The target was the signal recognition particle 19 kDa protein from Thermoprotei: MAKRIIVWPEYFDSTLPRRYGRRVPKELAIPLPSAEDIVSACTSLGLTCEEVKDKKYPRTWYRSRGCIVIEVEEDNAKKSDIVKAIARELSSRKSKDLLI

The starting design was a 79-residue minibinder: SFRKEFLKSLDPLMDEVNAIQDEIDKGNISGREAKLRKLSRLRRELRELAEEAKGDEELMSMVEVLFDRINDVDEEINN

Backbone model:
Amino acid sequence: MAKRIIVWPEYFDSTLPRRYGRRVPKELAIPLPSAEDIVSACTSLGLTCEEVKDKKYPRTWYRSRGCIVIEVEEDNAKKSDIVKAIARELSSRKSKDLLI
Amino acid sequence: SFRKEFLKSLDPLMDEVNAIQDEIDKGNISGREAKLRKLSRLRRELRELAEEAKGDEELMSMVEVLFDRINDVDEEINN
Repeated sequence: MAKRIIVWPEYFDSTLPRRYGRRVPKELAIPLPSAEDIVSACTSLGLTCEEVKDKKYPRTWYRSRGCIVIEVEEDNAKKSDIVKAIARELSSRKSKDLLI
Repeated sequence: SFRKEFLKSLDPLMDEVNAIQDEIDKGNISGREAKLRKLSRLRRELRELAEEAKGDEELMSMVEVLFDRINDVDEEINN
């Protein structure tokens, strides 16, 4: 049986202070991540996920970005570990784009 | 407006959750019982706001987000 976790673009947004929703250090965040960026990162990590567009995060409700629902194997992973993995994937792509 | 007043009621709950999260992120595990009591109070207050938000999909979404945040912090304290 799979369980579902919810992650928000605000979790990974380097332009936001922590009180506005960022859940990772700025070093692991990227500016203005989209739901599509997060879905792509999930796919690279082998995770099943889908975008849900009509949800709003507090303090940024006036700029809807939706959320991403991730299906995980029951009891196999903590949400915090998945959030960190997604953050690393997002940051890795930005760092690679700057290679000479 | 009702939405504006609702958000004013929600803001202090968000600030308190964020404060606990910041302490945990800094490695401060002291006062675990006090943190759990505060989370229990925050859940009760948030349930009252959820009743006010019924019928408003946007406000209910914001309430659900904060419940999820409280659950995350609770799990980090207990793990």

The target site comprised I6 in a strand, Y11, K79 and S80 in helices, and the loop residues W8, R18, R19, R23, K55, K56, Y57, P58, R59, W61 and K78. All structures and effects on binding described here were computed, and none was tested experimentally. Each candidate was made from the best design so far, the incumbent, and compared with it.

The first candidate carried R3N in helix 1. The starting binder had no reliable placement on the target, so R3 had no assignable partner. The modelled interaction was essentially unchanged. The placement stayed uncertain, and the change was not kept.

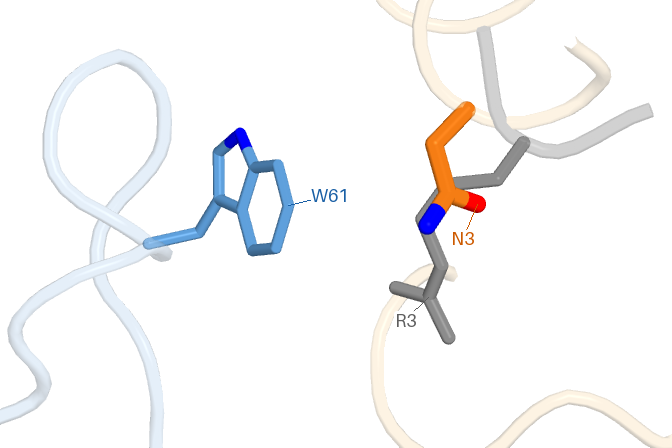
R3N is shown near target W61, with the old side chain gray, the new one orange and target residues blue. Each close-up shows one of several predicted models, with close polar atoms joined by dashes; the discussion ignores those that don't recur across predictions.

E58D/E64M/D68Q altered three acidic residues of helix 3, likewise without known partners. These changes were predicted to weaken binding and were dropped. There was still no dependable pose to interpret, although removing negative charge may have been costly against so basic a site.

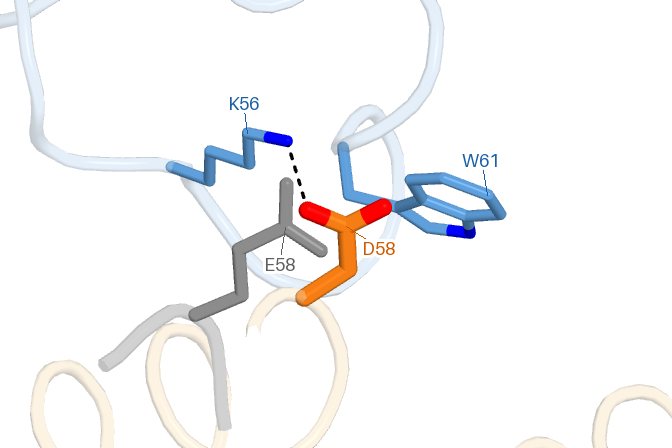
E58D is shown with target K56 and W61.

M62F/R69E changed two other helix 3 residues whose contacts were undefined. The modelled interaction became much stronger, and this candidate became the incumbent. In a now well-defined complex, F62 lay against target K56, P58 and W61, while E69 formed a salt bridge with target R23 and both hydrogen-bonded to and rested on target Y57. An aromatic ring plausibly suited the proline and tryptophan surface, and the charge reversal suited the arginine, but their shares could not be separated.

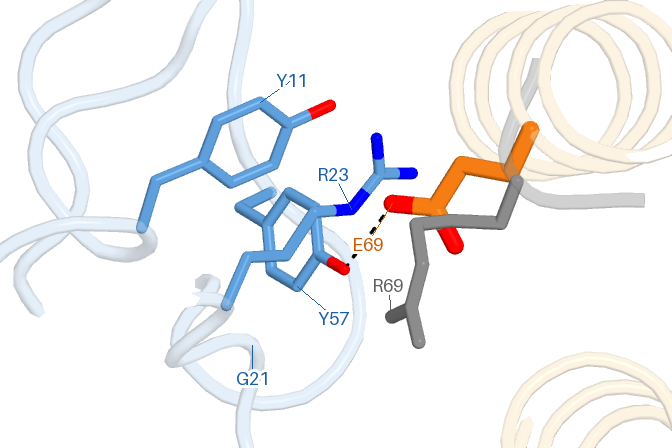
R69E is shown with target Y11, G21, R23 and Y57.

D15E/F62L lengthened the helix 1 aspartate that paired with target R19 and R59, and replaced the ring lying on target K56, P58 and W61. The result was computed to be strongly unfavorable. The binder lost its defined placement, perhaps because leucine covered less surface or glutamate misplaced the charge.

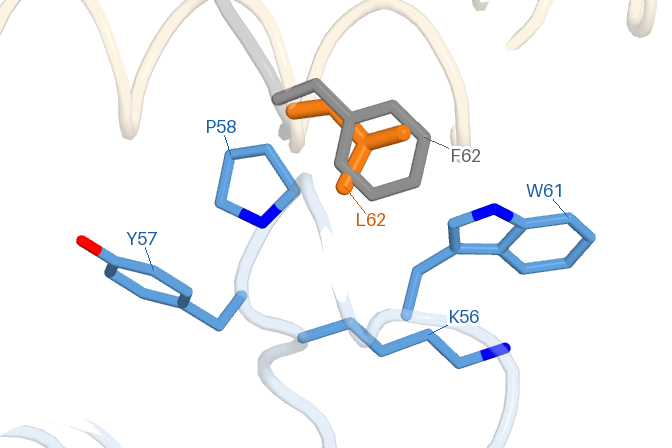
F62L is shown with target K56, Y57, P58 and W61.

L7V/L10Y/F62Y varied the same ring along with two helix 1 leucines, of which L7 touched target P58 and W61 and L10 had no lasting contact. The modelled interaction got weaker. Y10 reached target P58 and binder M14 met target Y57, but Y62 retained only P58, and binder positions 3, 7 and 62 all left target W61. Uncovering that tryptophan probably outweighed the gains.

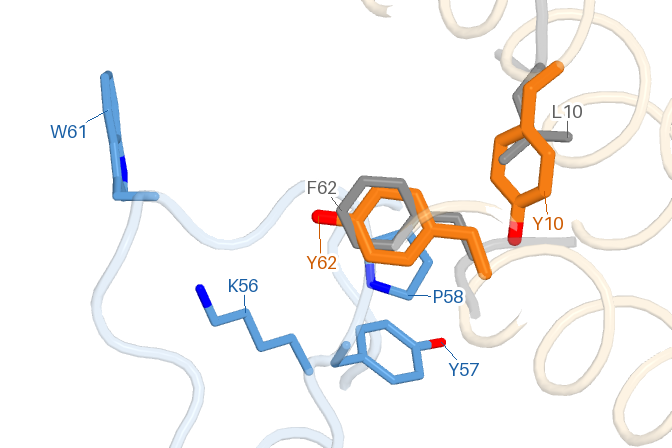
F62Y and L10Y are shown with target K56, Y57, P58 and W61.

In R3V/D15N/F62W, the outgoing R3 lay on target W61, D15 bridged target R19 and R59, and F62 covered its usual patch. Predicted binding weakened greatly. V3 lost contact, N15 offered only a hydrogen bond to target R59, and W62 kept P58 and W61 but not K56. Binder E64 also parted from target K55. Both lost charge pairing and a poorer fit of the larger ring could have contributed.

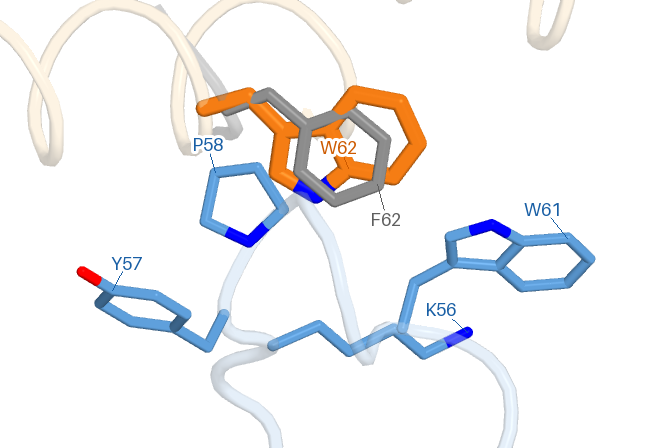
F62W is shown with target K56, Y57, P58 and W61.

E64N/E69D changed the helix 3 glutamates that engaged target K55 and target R23 and Y57, respectively. The pair was computed to be unfavorable and was discarded. N64 made no persistent contact, and D69 kept R23 but lost Y57, apparently being too short to reach both. A new hydrogen bond from binder E76 to target S80 did not compensate.

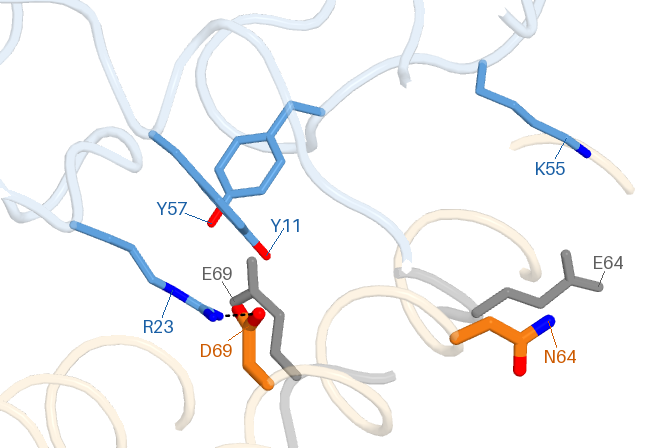
E69D and E64N are shown with target Y11, R23, K55 and Y57.

N18T replaced a helix 1 asparagine that grazed target R18, R19 and R59. It was predicted to strengthen binding and was carried forward. T18 only brushed target R18. Elsewhere, binder E76 gained a hydrogen bond to target S80, R3 approached the like-charged target K56, and E64 lost its bridge to target K55. These contacts did not explain the gain, but suggested that the K55 bridge was dispensable.

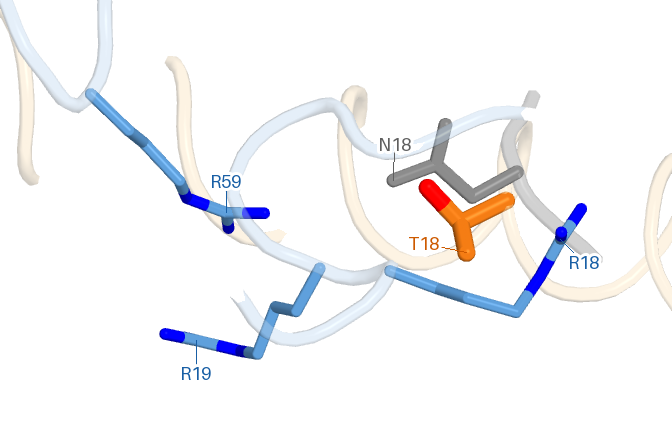
N18T is shown with target R18, R19 and R59.

F62H/N79D changed the ring on target K56, P58 and W61, together with the binder's terminal residue, which skimmed target K78. The modelled interaction got much weaker. D79 remained marginal, and H62 lost K56. Binder R3 also left target W61, and L7 left target P58. The smaller, more polar ring may have supported this nonpolar cluster poorly.

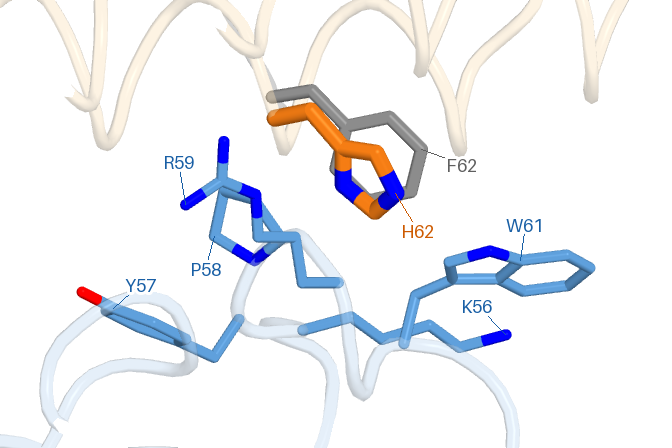
F62H is shown with target K56, Y57, P58, R59 and W61.

D11Y/Q21R lay in helix 1, where D11 made a salt bridge and a backbone hydrogen bond with target R59, and Q21 lightly touched target R18 and R23. The changes were computed to be favorable, giving a new incumbent. Binder Y11 kept the backbone bond, lay against R59 and hydrogen-bonded to the backbone of target P58. R21 rested on target R23 despite their like charges. Binder L10 replaced L7 on target P58, and M14 reached target Y57. Broader coverage of this loop may have repaid the lost salt bridge, though neither change was tried alone.

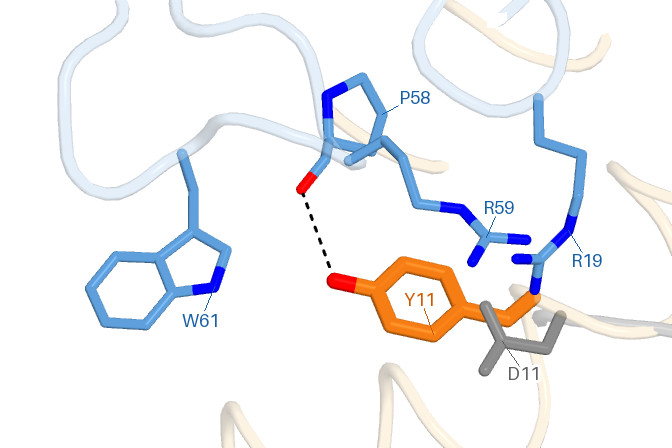
D11Y is shown with target R19, P58, R59 and W61.

K4G/P12A affected two helix 1 residues: K4 grazed target W61, and P12 had no stable partner. Predicted binding hardly moved, and the incumbent stood. Neither new residue held a contact, although binder Y11 gained one with target P58. Both positions seemed peripheral.

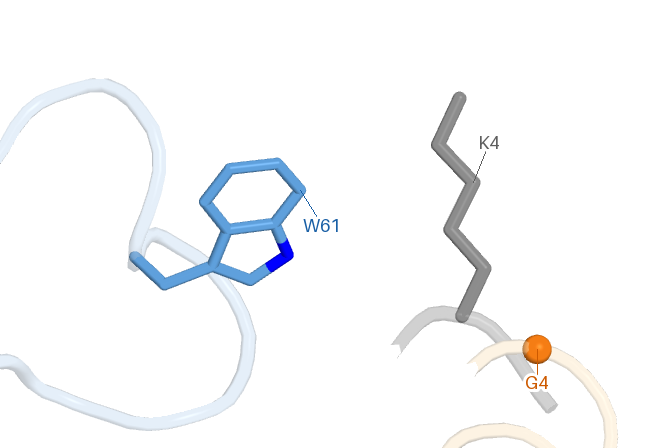
K4G is shown with target W61.

N79Q lengthened the binder's terminal side chain, which just reached target K78. The computed effect was neutral, so the change was not kept. Q79 lay more fully against the lysine, but extra contact at a probably mobile chain end seemed to be worth little.

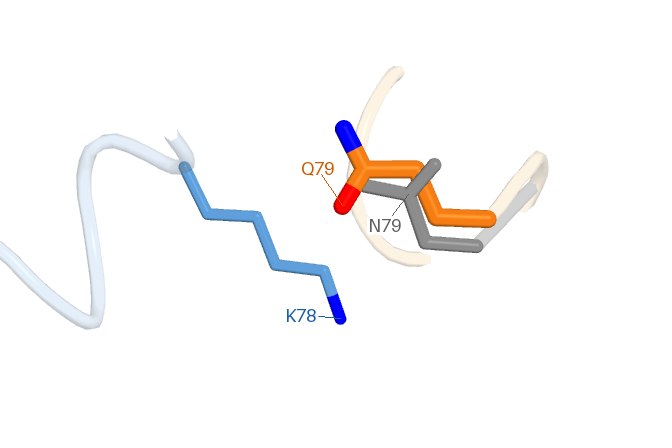
N79Q is shown with target K78.

D25P/E76P replaced a helix 1 aspartate paired with target R18 and a helix 3 glutamate that brushed target S80. The modelled interaction weakened. Neither proline maintained contact. Besides removing a salt bridge, the changes may have disturbed the helices, since proline lacks the backbone NH needed for helical hydrogen bonding.

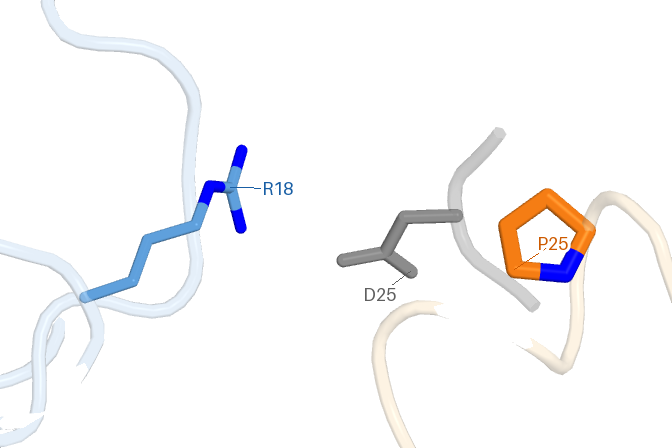
D25P is shown with target R18.

L7V/F62D changed two residues that shared target W61, with F62 also touching target K56 and P58. This was predicted to weaken binding severely. V7 lost contact and D62 kept only P58, while binder R3 left W61 and L10 left P58. Shorter side chains, one of them charged, probably could not cover this nonpolar patch, however basic its surroundings.

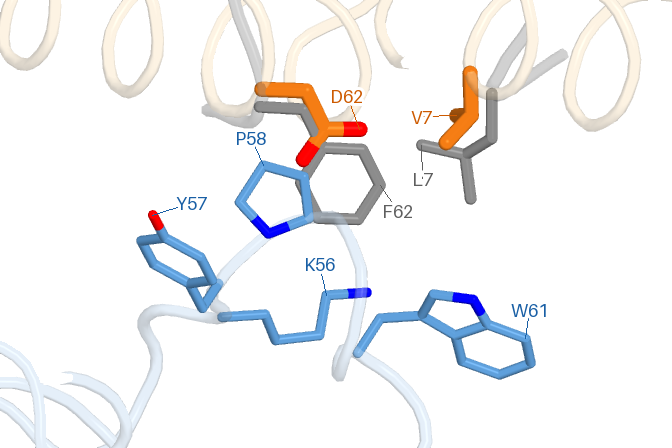
F62D and L7V are shown with target K56, Y57, P58 and W61.

K4M/R21G/D72K altered K4 at the edge of target W61, R21 on target R23, and the helix 3 aspartate that nestled against and formed salt bridges with target R23 and K79. The combination was computed to be highly unfavorable. M4 stayed marginal, G21 lost contact, and K72 only grazed target K79. Placing lysine between two positive groups was a likely cause, though glycine could also have loosened helix 1.

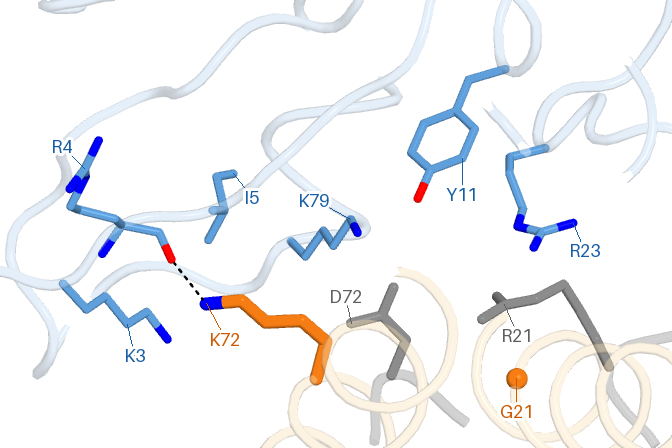
D72K and R21G are shown with target K3, R4, I5, Y11, R23 and K79.

D25E/N79Q extended the binder's partner for target R18 and its terminal residue beside target K78. The modelled interaction stayed about the same, as did the incumbent. E25 preserved the salt bridge and Q79 again lay on K78, suggesting that either acid would serve at position 25.

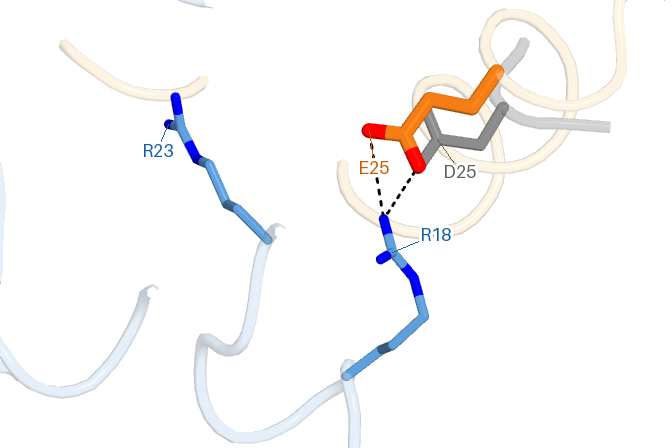
D25E is shown with target R18 and R23.

A34R/V65T/N79Q combined three regions. A34 in helix 2 had no regular contact, V65 in helix 3 sat on target W8, Y57 and P58, and N79 skimmed target K78. The modelled interaction got stronger, and all three changes were retained. R34 had no steady partner, T65 kept valine's neighbors, and Q79 leaned on K78. Because N79Q alone had been neutral, the gain probably involved the other changes, but the contacts did not reveal how.

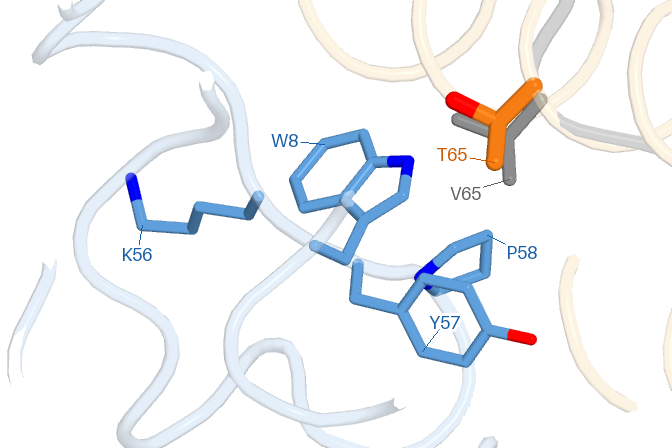
V65T is shown with target W8, K56, Y57 and P58.

L7F/E69M enlarged the leucine on target W61 and removed the carboxylate serving target R23 and Y57. Binding was predicted to be far weaker. F7 still met W61, but M69 lost the salt bridge and hydrogen bond and only brushed Y57. Binder M14 gained target R59, while R3, L10 and D72 lost their packing against target W61, P58 and R23, respectively. The missing charge probably mattered, although the bulkier F7 may also have displaced its neighbors.

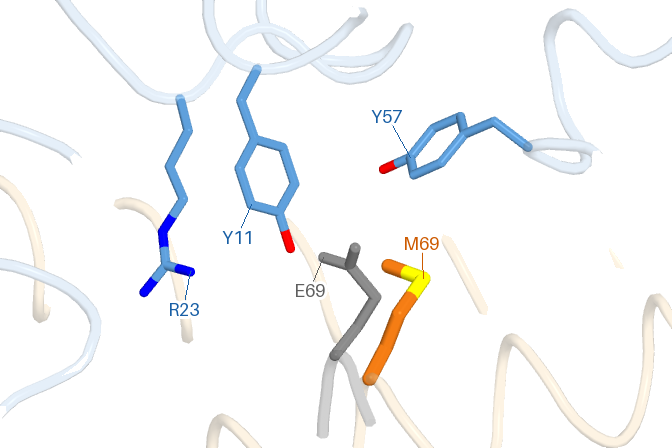
E69M is shown with target Y11, R23 and Y57.

T65V/E69D restored valine where threonine touched target W8, Y57 and P58, and shortened the glutamate engaging target R23 and Y57. The computed effect was negligible, and the incumbent remained. V65 kept the same neighbors, D69 held only R23, and binder Y11 lost its hydrogen bonds to target P58 and R59. Aspartate was thus tolerated in this setting, which suggested that charge mattered more than length at position 69 and cautioned against blaming E69D alone for the earlier loss.

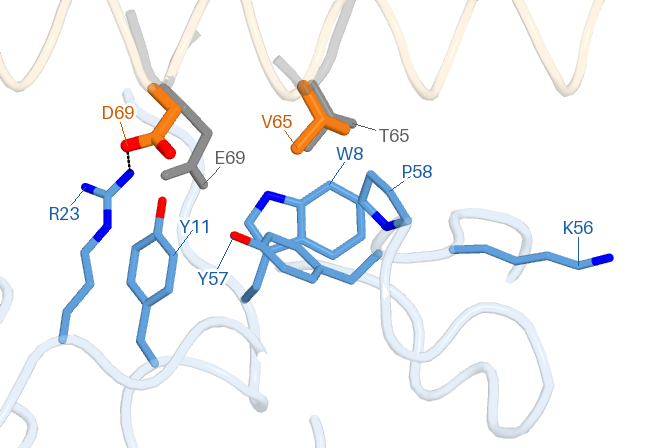
T65V and E69D are shown with target W8, Y11, R23, K56, Y57 and P58.

The best design carried D11Y/N18T/Q21R/A34R/M62F/V65T/R69E/N79Q and had a confidently modelled interface, with far stronger predicted binding than the start: SFRKEFLKSLYPLMDEVTAIRDEIDKGNISGRERKLRKLSRLRRELRELAEEAKGDEELMSFVETLFDEINDVDEEINQ

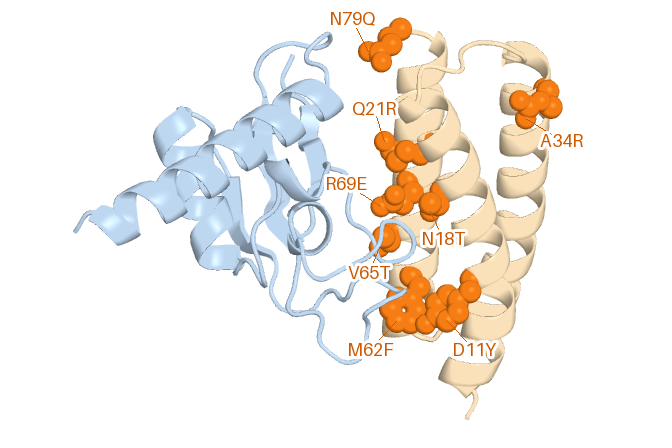
The final complex is shown with the target pale blue, the binder pale orange and the side chains that differ from the start as orange spheres.

The predictions favored a binder that used helices 1 and 3 to cover the target's W8, Y57, P58 and W61 and surrounded that patch with acids. Phenylalanine was preferred at binder position 62, since every candidate replacing it lost ground, although each carried other changes too. Binder R3, L7, L10, Y11 and M14 completed the cover, with threonine or valine at 65 and threonine favored over asparagine at 18.

Among the binder's acids, position 69 paired with target R23, D72 with target R23 and K79, D15 with target R19 and R59, and either aspartate or glutamate at 25 with target R18. Binder E58 and D68 added bridges to target K56 and K79. The predictions argued against neutralizing or reversing these charges, exposing target W61, or putting proline into the contacting helices, while extra contact at the binder's terminus offered little by itself.